Researcher: The target is the sporulation and cell division repeat protein from Enterobacterales: MEPPKPKVEAPPAPKPEPKPVVEEKAAPTGKAYVVQLGALKNADKVNEIVGKLRGAGYRVYTSPSTPVQGKITRILVGPDASKDKLKGSLGELKQLSGLSGVVMGYTPN

The starting binder is a nanobody: QVQLVETGGGLVQPGGSLRLSCTASGFTSYYDPMTWYRQAPGKQRELVAVISHNGNDTNYTDSVRGRFTISRDNTKNMVYLQMNSLKPEDTAVYYCNVGLSDSWGQGTQVTVSS

Predicted starting complex, target first:
Amino acid sequence: MEPPKPKVEAPPAPKPEPKPVVEEKAAPTGKAYVVQLGALKNADKVNEIVGKLRGAGYRVYTSPSTPVQGKITRILVGPDASKDKLKGSLGELKQLSGLSGVVMGYTPN
Amino acid sequence: QVQLVETGGGLVQPGGSLRLSCTASGFTSYYDPMTWYRQAPGKQRELVAVISHNGNDTNYTDSVRGRFTISRDNTKNMVYLQMNSLKPEDTAVYYCNVGLSDSWGQGTQVTVSS
């Protein structure tokens, strides 16, 4: 039973520009989720974190794909069909990365 | 540049089975997961299944859980979607993808109709 109008959180002026766009409509199954783990300007730190996460078997990506010192690089984990599975990973992700991630919706283009 | 080729679609009756295949080339990061999506006419592209780089972590959207199985063969750079107990609601163009790439193949049509 879908609710008639779920609460919509319009983002304020978005500081990051993530690829995913979430429309607040009653949606069927098939939603995808990611963790936005962090956004860092320290390229060496990004590379260190990515290496640890990949070594642990996580589906990890950066945007842009090559971190540049002094420029924002976003670290993302996913996609996954289960919001709860990604939430359950946040503890280990924090242990490996030092970052508290946020699970968010992901719409592929 | 990632190049994705999906094959194995076709016309089947309800209850039938199909096995889809996906080849990814041109982008060869061992650590990237593979994902199957599908898109029915007039609908958004939706996630169907995901598999980790080593094949050990999988997940599915609820509407296909227990009927579809994602697998991969890294020696052949192939990803598969075994679709059993097909329903008319599974009719769609199926696409694979690498990671969160915005590069897409042409997809493969699956039509489930009596």
């Amino acid at each position: 039973m879908e609710p008639p109008k779920p609460k919509v959180e319009a983002p304020p002026a978005p500081k990051p520009e993530p690829k995913p766009v979430v429309e607040e409509k009653a949606a069927p199954t098939g939603k995808a989720y990611v963790v936005q783990l962090g956004a860092l300007k320290n390229a060496d730190k990004v590379n260190e974190i990515v290496g640890k996460l990949r070594g642990a078997g996580y589906r990890v990506y950066t945007s842009p794909s090559t971190p540049v010192q002094g420029k924002i690089t976003r670290i993302l984990v996913g996609p996954d069909a289960s919001k709860d599975k990604l939430k359950g990973s946040l503890g280990e992700l924090k242990q490996l990365s030092g970052l508290s991630g946020v699970v968010m919706g992901y719409t592929p283009n | 540049q990632v190049q994705l080729v999906e094959t194995g679609g076709g016309l089947v009756q309800p209850g039938g089975s199909l096995r889809l295949s996906c080849t990814a080339s041109g982008f060869t990061s061992y650590y990237d997961p593979m994902t199957w999506y599908r898109q029915a006419p007039g609908k958004q592209r939706e996630l169907v299944a995901v598999i980790s780089h080593n094949g050990n972590d999988t997940n599915y959207t609820d509407s296909v859980r227990g009927r579809f199985t994602i697998s991969r063969d890294n020696t052949k750079n192939m990803v598969y979607l075994q679709m059993n107990s097909l329903k008319p609601e599974d009719t769609a163009v199926y696409y694979c993808n690498v990671g969160l790439s915005d590069s897409w193949g042409q997809g493969t049509q699956v039509t489930v109709s009596s």

Where do they meet?

Modeller: All structures and binding effects here are model predictions, not experimental findings. Numbering is sequential along each chain, without an antibody scheme. The binder's CDR2 loop faces target Gly57, Arg59, Asp80 and Lys85, while CDR1 reaches Arg54, Arg59 and Tyr61. CDR3 covers a largely hydrophobic patch of target Val34, Tyr61, Leu76, Pro79 and Tyr106. The framework adds contacts around target Gly30 and Pro108.

Researcher: What do the binder mutations P33S and D57N do?

Modeller: CDR1 Pro33 rests against target Arg59 and Tyr61, and CDR2 Asp57 forms salt bridges with target Arg59 and Lys85. The pair is predicted to be neutral, so the start remains the running best. Ser33 hydrogen-bonds to target Tyr61, and Asn57 replaces the salt bridges with hydrogen bonds, perhaps an even trade.

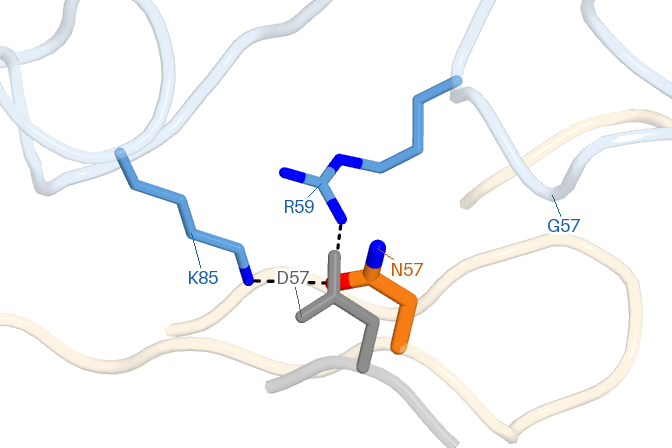
D57N near target Gly57, Arg59 and Lys85, with the old side chain gray, the new orange and target residues blue. Only one of the repeated predictions is pictured each time, with dashes for its possible hydrogen bonds; the text goes by what most predictions agree on, which may be fewer bonds.

Researcher: And D57N with Y31Q?

Modeller: Asp57 has those salt bridges, and CDR1 Tyr31 leans on target Arg54. The calculation is about indifferent. Asn57 hydrogen-bonds to target Gly57 and Arg59, while target Arg54 gains bonds to the binder's Gln31 backbone and Asp32, possibly offsetting the losses.

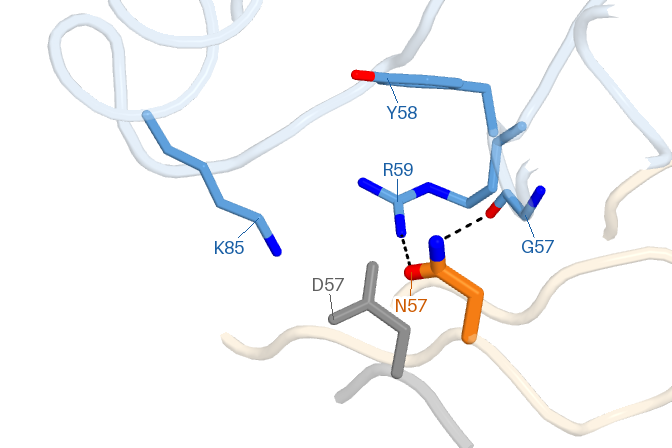
D57N beside target Gly57, Tyr58, Arg59 and Lys85.

Researcher: What about Y31R with D57F?

Modeller: The same contacts with target Arg54, Arg59 and Lys85 are involved. This variant is strongly disfavored, with no reliable binding pose. Phenylalanine cannot accept conventional hydrogen bonds, and Arg31 may repel target Arg54.

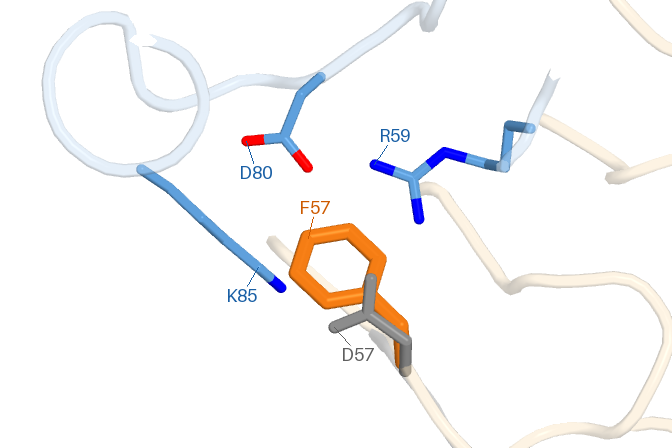
D57F overlaid on the earlier pose, with target Arg59, Asp80 and Lys85.

Researcher: How do N59R, G99S and L100F fare?

Modeller: CDR2 Asn59 hydrogen-bonds to target Asp80. In CDR3, Gly99 grazes target Tyr61 and Pro79, and Leu100 covers the hydrophobic patch. The combination is predicted to be highly deleterious. No dependable pose emerges; all three residues grow, so crowding is plausible.

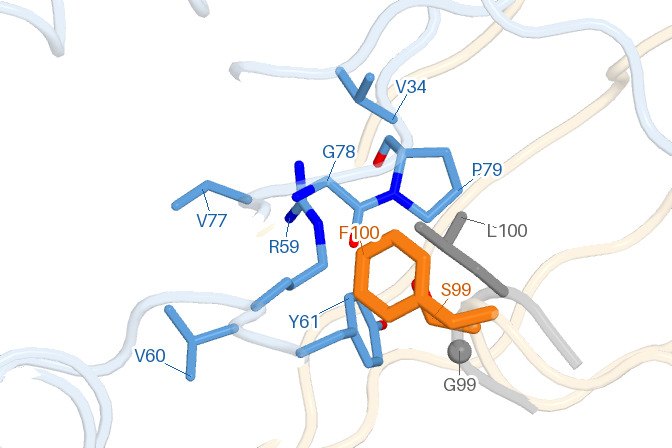
L100F and G99S overlaid on the earlier pose, with target Val34, Tyr61 and Pro79.

Researcher: And S52V with D57S, both in CDR2?

Modeller: Ser52 brushes target Arg59, which Asp57 engages along with target Lys85. The calculation heavily disfavors the pair and cannot place the binder confidently. Ser57 may be too short to reach both partners, and Val52 is nonpolar in polar surroundings.

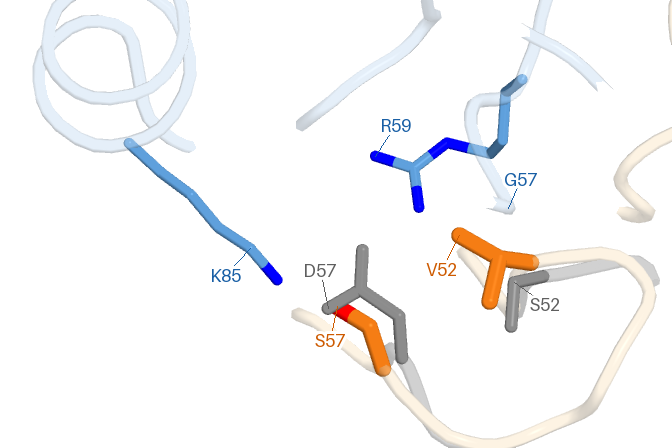
D57S and S52V overlaid on the earlier pose, with target Gly57, Arg59 and Lys85.

Researcher: What follows from P33A with G99P?

Modeller: Pro33 sits against target Arg59 and Tyr61, while Gly99 skims target Tyr61 and Pro79. A large deleterious effect is predicted, and the pose is uncertain. Proline might restrict the CDR3 backbone, though its effect is not isolated.

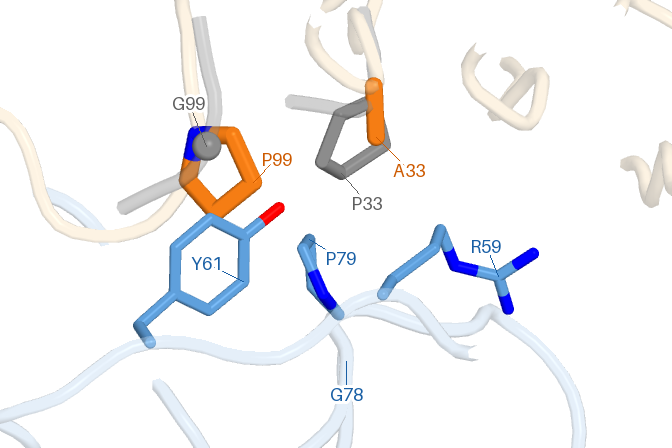
P33A and G99P overlaid on the earlier pose, with target Arg59, Tyr61 and Pro79.

Researcher: And G99L with D102E?

Modeller: Both CDR3 residues make marginal contact, Gly99 with target Tyr61 and Pro79, Asp102 with target Asn109. The variant is sharply disfavored, with no trustworthy pose. Position 99 may lack room for leucine.

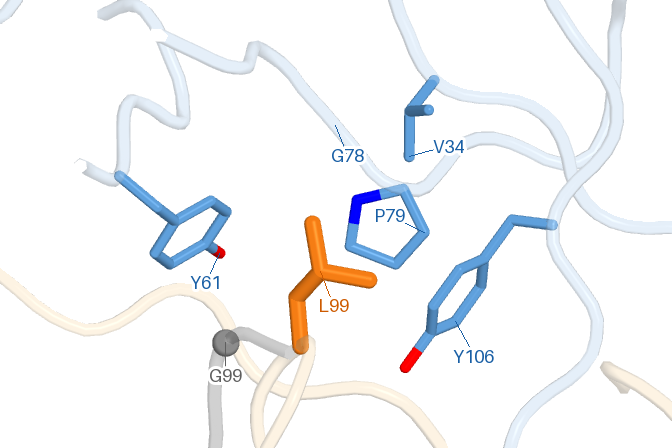
G99L overlaid on the earlier pose, with target Val34, Tyr61 and Pro79.

Researcher: What about P33S, S52N and D57N together?

Modeller: Pro33 contacts target Arg59 and Tyr61, Ser52 just reaches that arginine, and Asp57 pairs with it and target Lys85. This is predicted to be highly beneficial, and all three mutations enter the running best.

The binder shifts, losing Tyr31's packing against target Arg54. Asn52 and Asn57 both hydrogen-bond to the target's Gly57 backbone, and Asn57 also bonds to target Arg59 and Lys85. Since P33S with D57N is neutral, S52N makes the difference in this background, probably because its amide reaches a backbone that serine does not.

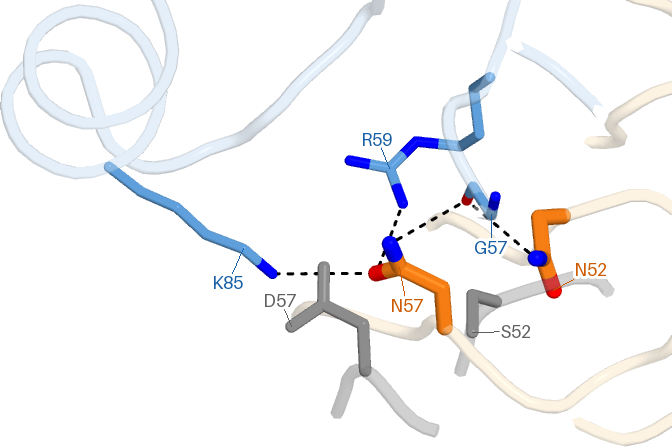
D57N and S52N beside target Gly57, Arg59 and Lys85.

Researcher: From there, what do G26N and N52T do?

Modeller: CDR1 Gly26 has no stable target contact, and Asn52 bonds to target Gly57. The calculation strongly disfavors them. In a shifted pose, Thr52 only grazes that glycine and Asn57 loses a hydrogen bond to target Arg59. Threonine is probably too short to replace the amide.

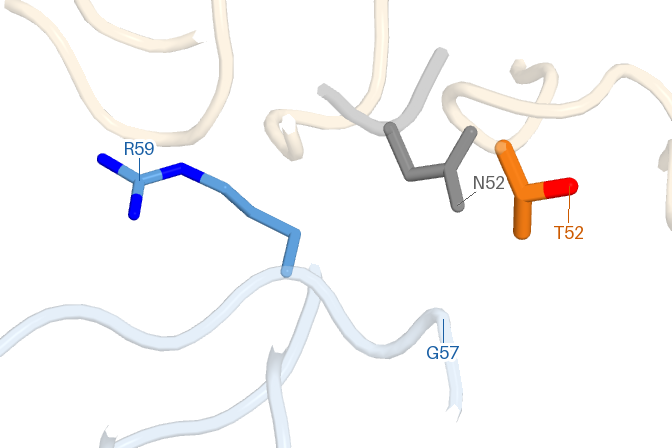
N52T near target Gly57 and Arg59.

Researcher: And D32Q, N52L and N57Q?

Modeller: CDR1 Asp32 forms a salt bridge with target Arg54, and the two asparagines supply bonds to target Gly57, Arg59 and Lys85. The set is predicted to be severely deleterious, leaving no reliable pose. Removing one amide and lengthening the other may dismantle that network, and Asp32's charge goes too.

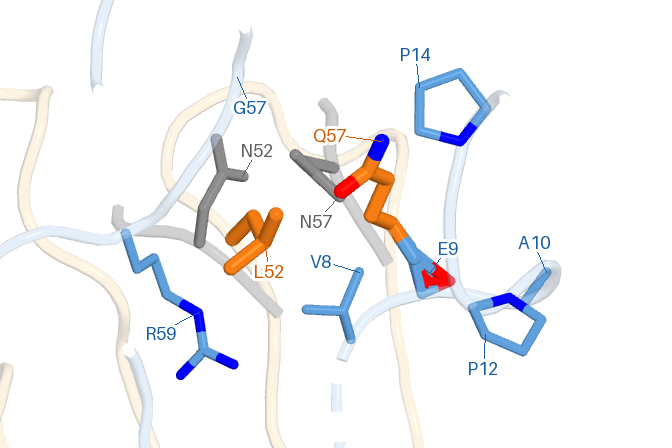
N57Q and N52L, with target residues including Gly57 and Arg59.

Researcher: How about V50L with L100Y?

Modeller: CDR2 Val50 lies against target Arg59 and Pro79, and Leu100 against target Val34, Tyr61, Pro79 and Tyr106. This pair is heavily disfavored and cannot be placed with confidence. Either larger side chain might overfill its space.

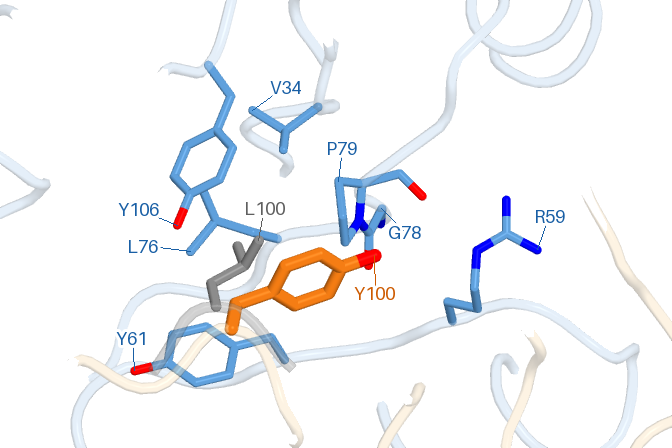
L100Y overlaid on the earlier pose, with target Val34, Tyr61, Pro79 and Tyr106.

Researcher: And G26K with N52H?

Modeller: Gly26 lacks a steady partner, while Asn52 holds the target's Gly57 backbone. The prediction is strongly deleterious. The binder moves, leaving His52 barely reaching target Pro79 and Asp80. Binder Asp32 and His53 gain contacts, but Val50 loses its packing and Asn57 a bond to target Arg59. The ring likely fits poorly where the amide sits.

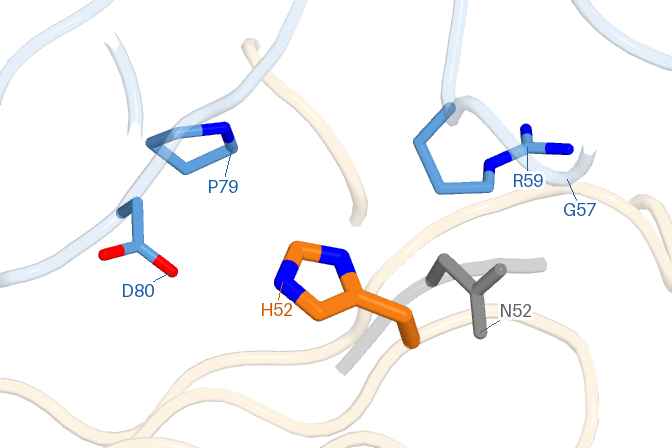
N52H with target Gly57, Arg59, Pro79 and Asp80.

Researcher: What happens with N57D and D102K?

Modeller: Asn57 bonds to target Gly57, Arg59 and Lys85; Asp102 now has no consistent contact. The calculation disfavors this by a wide margin. The pose shifts, Asp57 regains its salt bridges without bonding to target Gly57, and Lys102 brushes target Asn109. Aspartate's side chain cannot donate a hydrogen bond, which may matter more alongside Asn52, though Lys102 could also contribute.

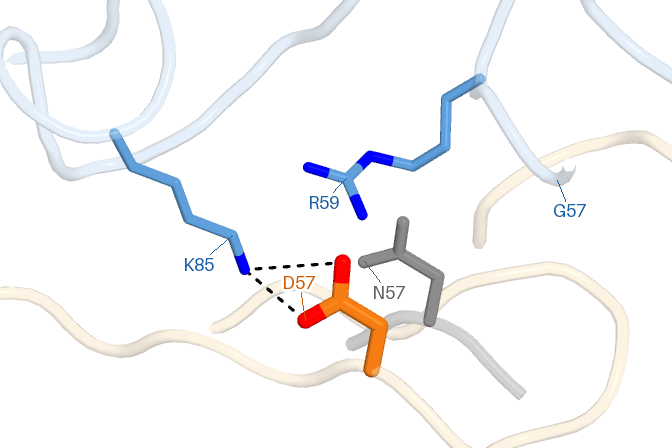
N57D beside target Gly57, Arg59 and Lys85.

Researcher: And S33G with D102N?

Modeller: Ser33 rests on target Arg59, and Asp102 has no lasting partner. The pair is predicted to be beneficial, and both join the running best. Gly33 and Asn102 only graze target Arg59 and Asn109, respectively. As the binder resettles, framework Leu47 gains packing against target Asp80, while Asn57 loses a bond to target Arg59. These contacts do not clearly explain the gain.

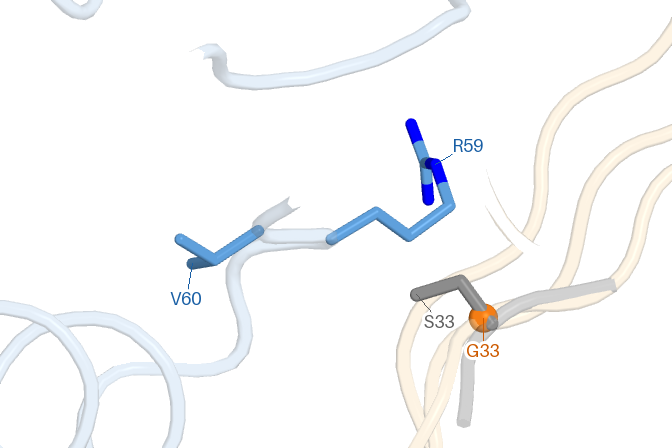
S33G near target Arg59 and Val60.

Researcher: What do D32Q and N52D do to that design?

Modeller: Asp32 pairs with target Arg54, and Asn52 bonds to target Gly57. The variant is disfavored. Both interactions fade to glancing contacts, plausibly because Gln32 lacks the charge and Asp52 the hydrogen-bond donor.

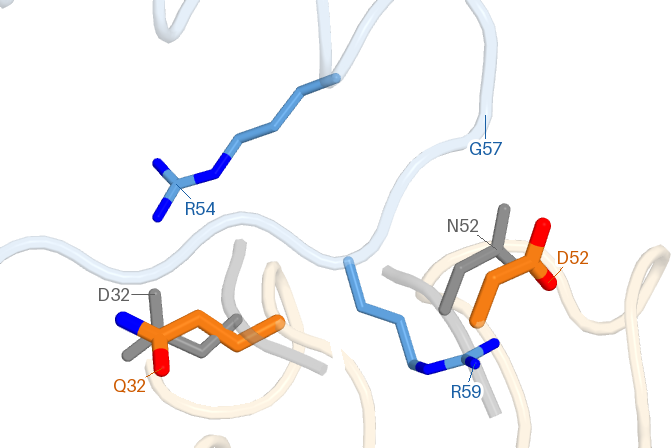
N52D and D32Q with target Arg54, Gly57 and Arg59.

Researcher: And G33R with T58I?

Modeller: Gly33 lightly contacts target Arg59, as CDR2 Thr58 does target Lys85. Together they are predicted to be highly deleterious, with no dependable pose. A bulky positive residue beside target Arg59 could cause crowding and repulsion.

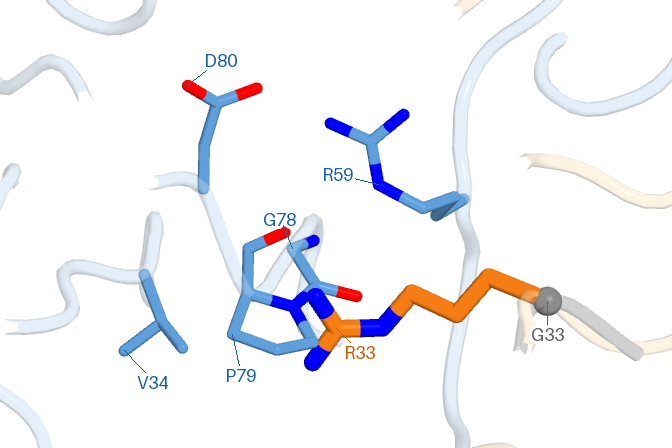
G33R overlaid on the earlier pose, with target Arg59, Pro79 and Asp80.

Researcher: What about Y31Q, G99S and L100H?

Modeller: Tyr31 skims target Arg54, Gly99 skims target Tyr61 and Pro79, and Leu100 spans the hydrophobic patch. The calculation disfavors the set. In a shifted pose, Gln31 has no steady contact, and Ser99 and His100 pack only against target Tyr61. Binder Thr35 gains a bond to target Arg59, but Val50 leaves target Pro79. Reduced hydrophobic coverage is a likely cost.

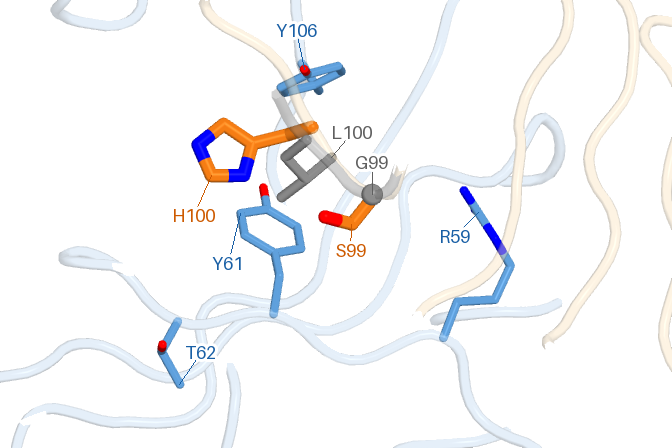
L100H and G99S with target Arg59, Tyr61 and Tyr106, the old binder overlaid on the new pose.

Researcher: And T35D with L100I?

Modeller: CDR1 Thr35 lies on target Pro79, part of the patch under Leu100. The predicted effect is deleterious. Asp35 gains a salt bridge to target Arg59, but Ile100 misses target Val34 and Leu76, and binder Leu47 and Val50 lose target Pro79. The lost packing seems to outweigh the new charge pair.

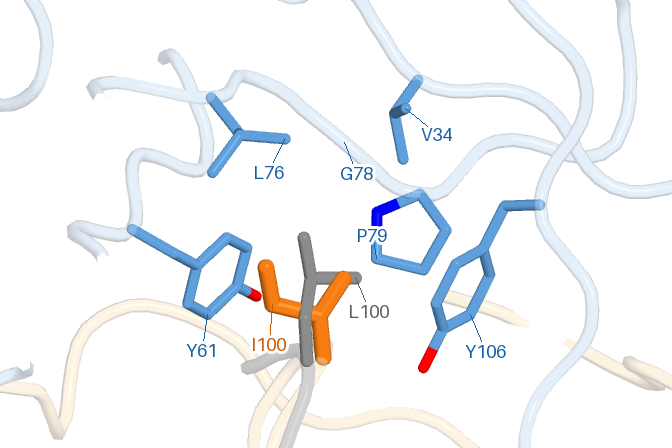
L100I with target Val34, Tyr61, Leu76, Pro79 and Tyr106.

Researcher: How do Y31F, G33L and N59I fare?

Modeller: Tyr31 and Gly33 brush target Arg54 and Arg59, respectively, and Asn59 hydrogen-bonds to target Asp80. The variant is strongly disfavored, and its pose is unresolved. Isoleucine's side chain cannot make that bond, and Leu33 may be too large.

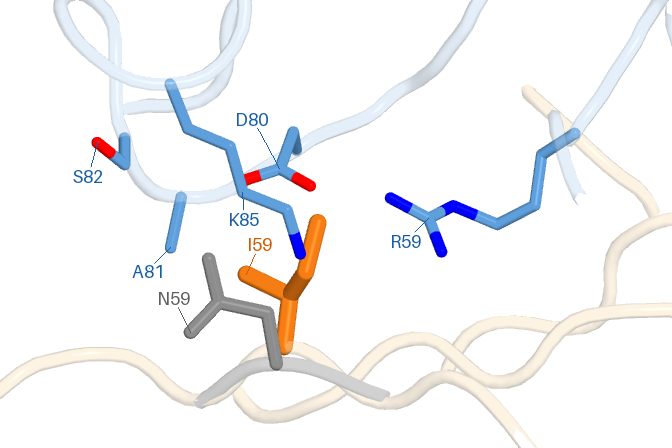
N59I overlaid on the earlier pose, with target Arg59, Asp80 and Lys85.

Researcher: Which design is best overall?

Modeller: The one carrying P33G, S52N, D57N and D102N relative to the start: QVQLVETGGGLVQPGGSLRLSCTASGFTSYYDGMTWYRQAPGKQRELVAVINHNGNNTNYTDSVRGRFTISRDNTKNMVYLQMNSLKPEDTAVYYCNVGLSNSWGQGTQVTVSS

The calculation strongly favors it over the start, with moderate confidence in its interface.

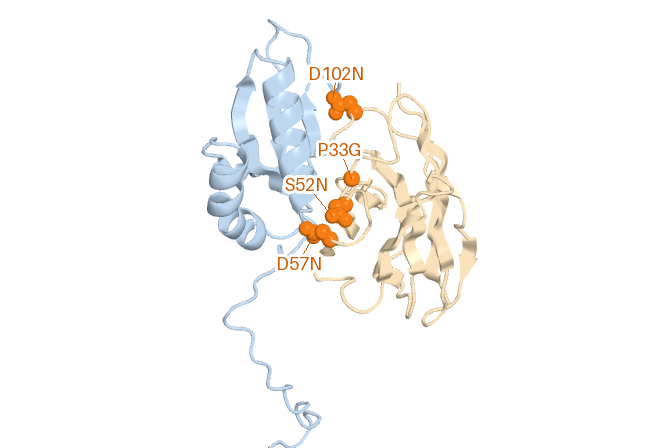
The whole final complex, with the target pale blue, the binder pale orange and side chains that differ from the start as orange spheres.

Researcher: What does this target want from a binder?

Modeller: The predictions favor asparagines at binder positions 52 and 57, both bonding to the target's Gly57 backbone, with Asn57 also reaching target Arg59 and Lys85. They favor keeping Asn59 for target Asp80, a negative Asp32 for target Arg54, and Leu100 across the hydrophobic patch. Binder Thr35, Leu47 and Val50 pack around target Pro79. Framework contacts with target Gly30 and Pro108 persist, though no variant tests them.

Most mutations come in groups, so rules for single positions are inferences. With that caution, the predictions favor small residues at binder positions 33 and 99, and disfavor rings at 100, replacing the CDR2 amides, and gaining salt bridges at the expense of backbone hydrogen bonds or hydrophobic packing.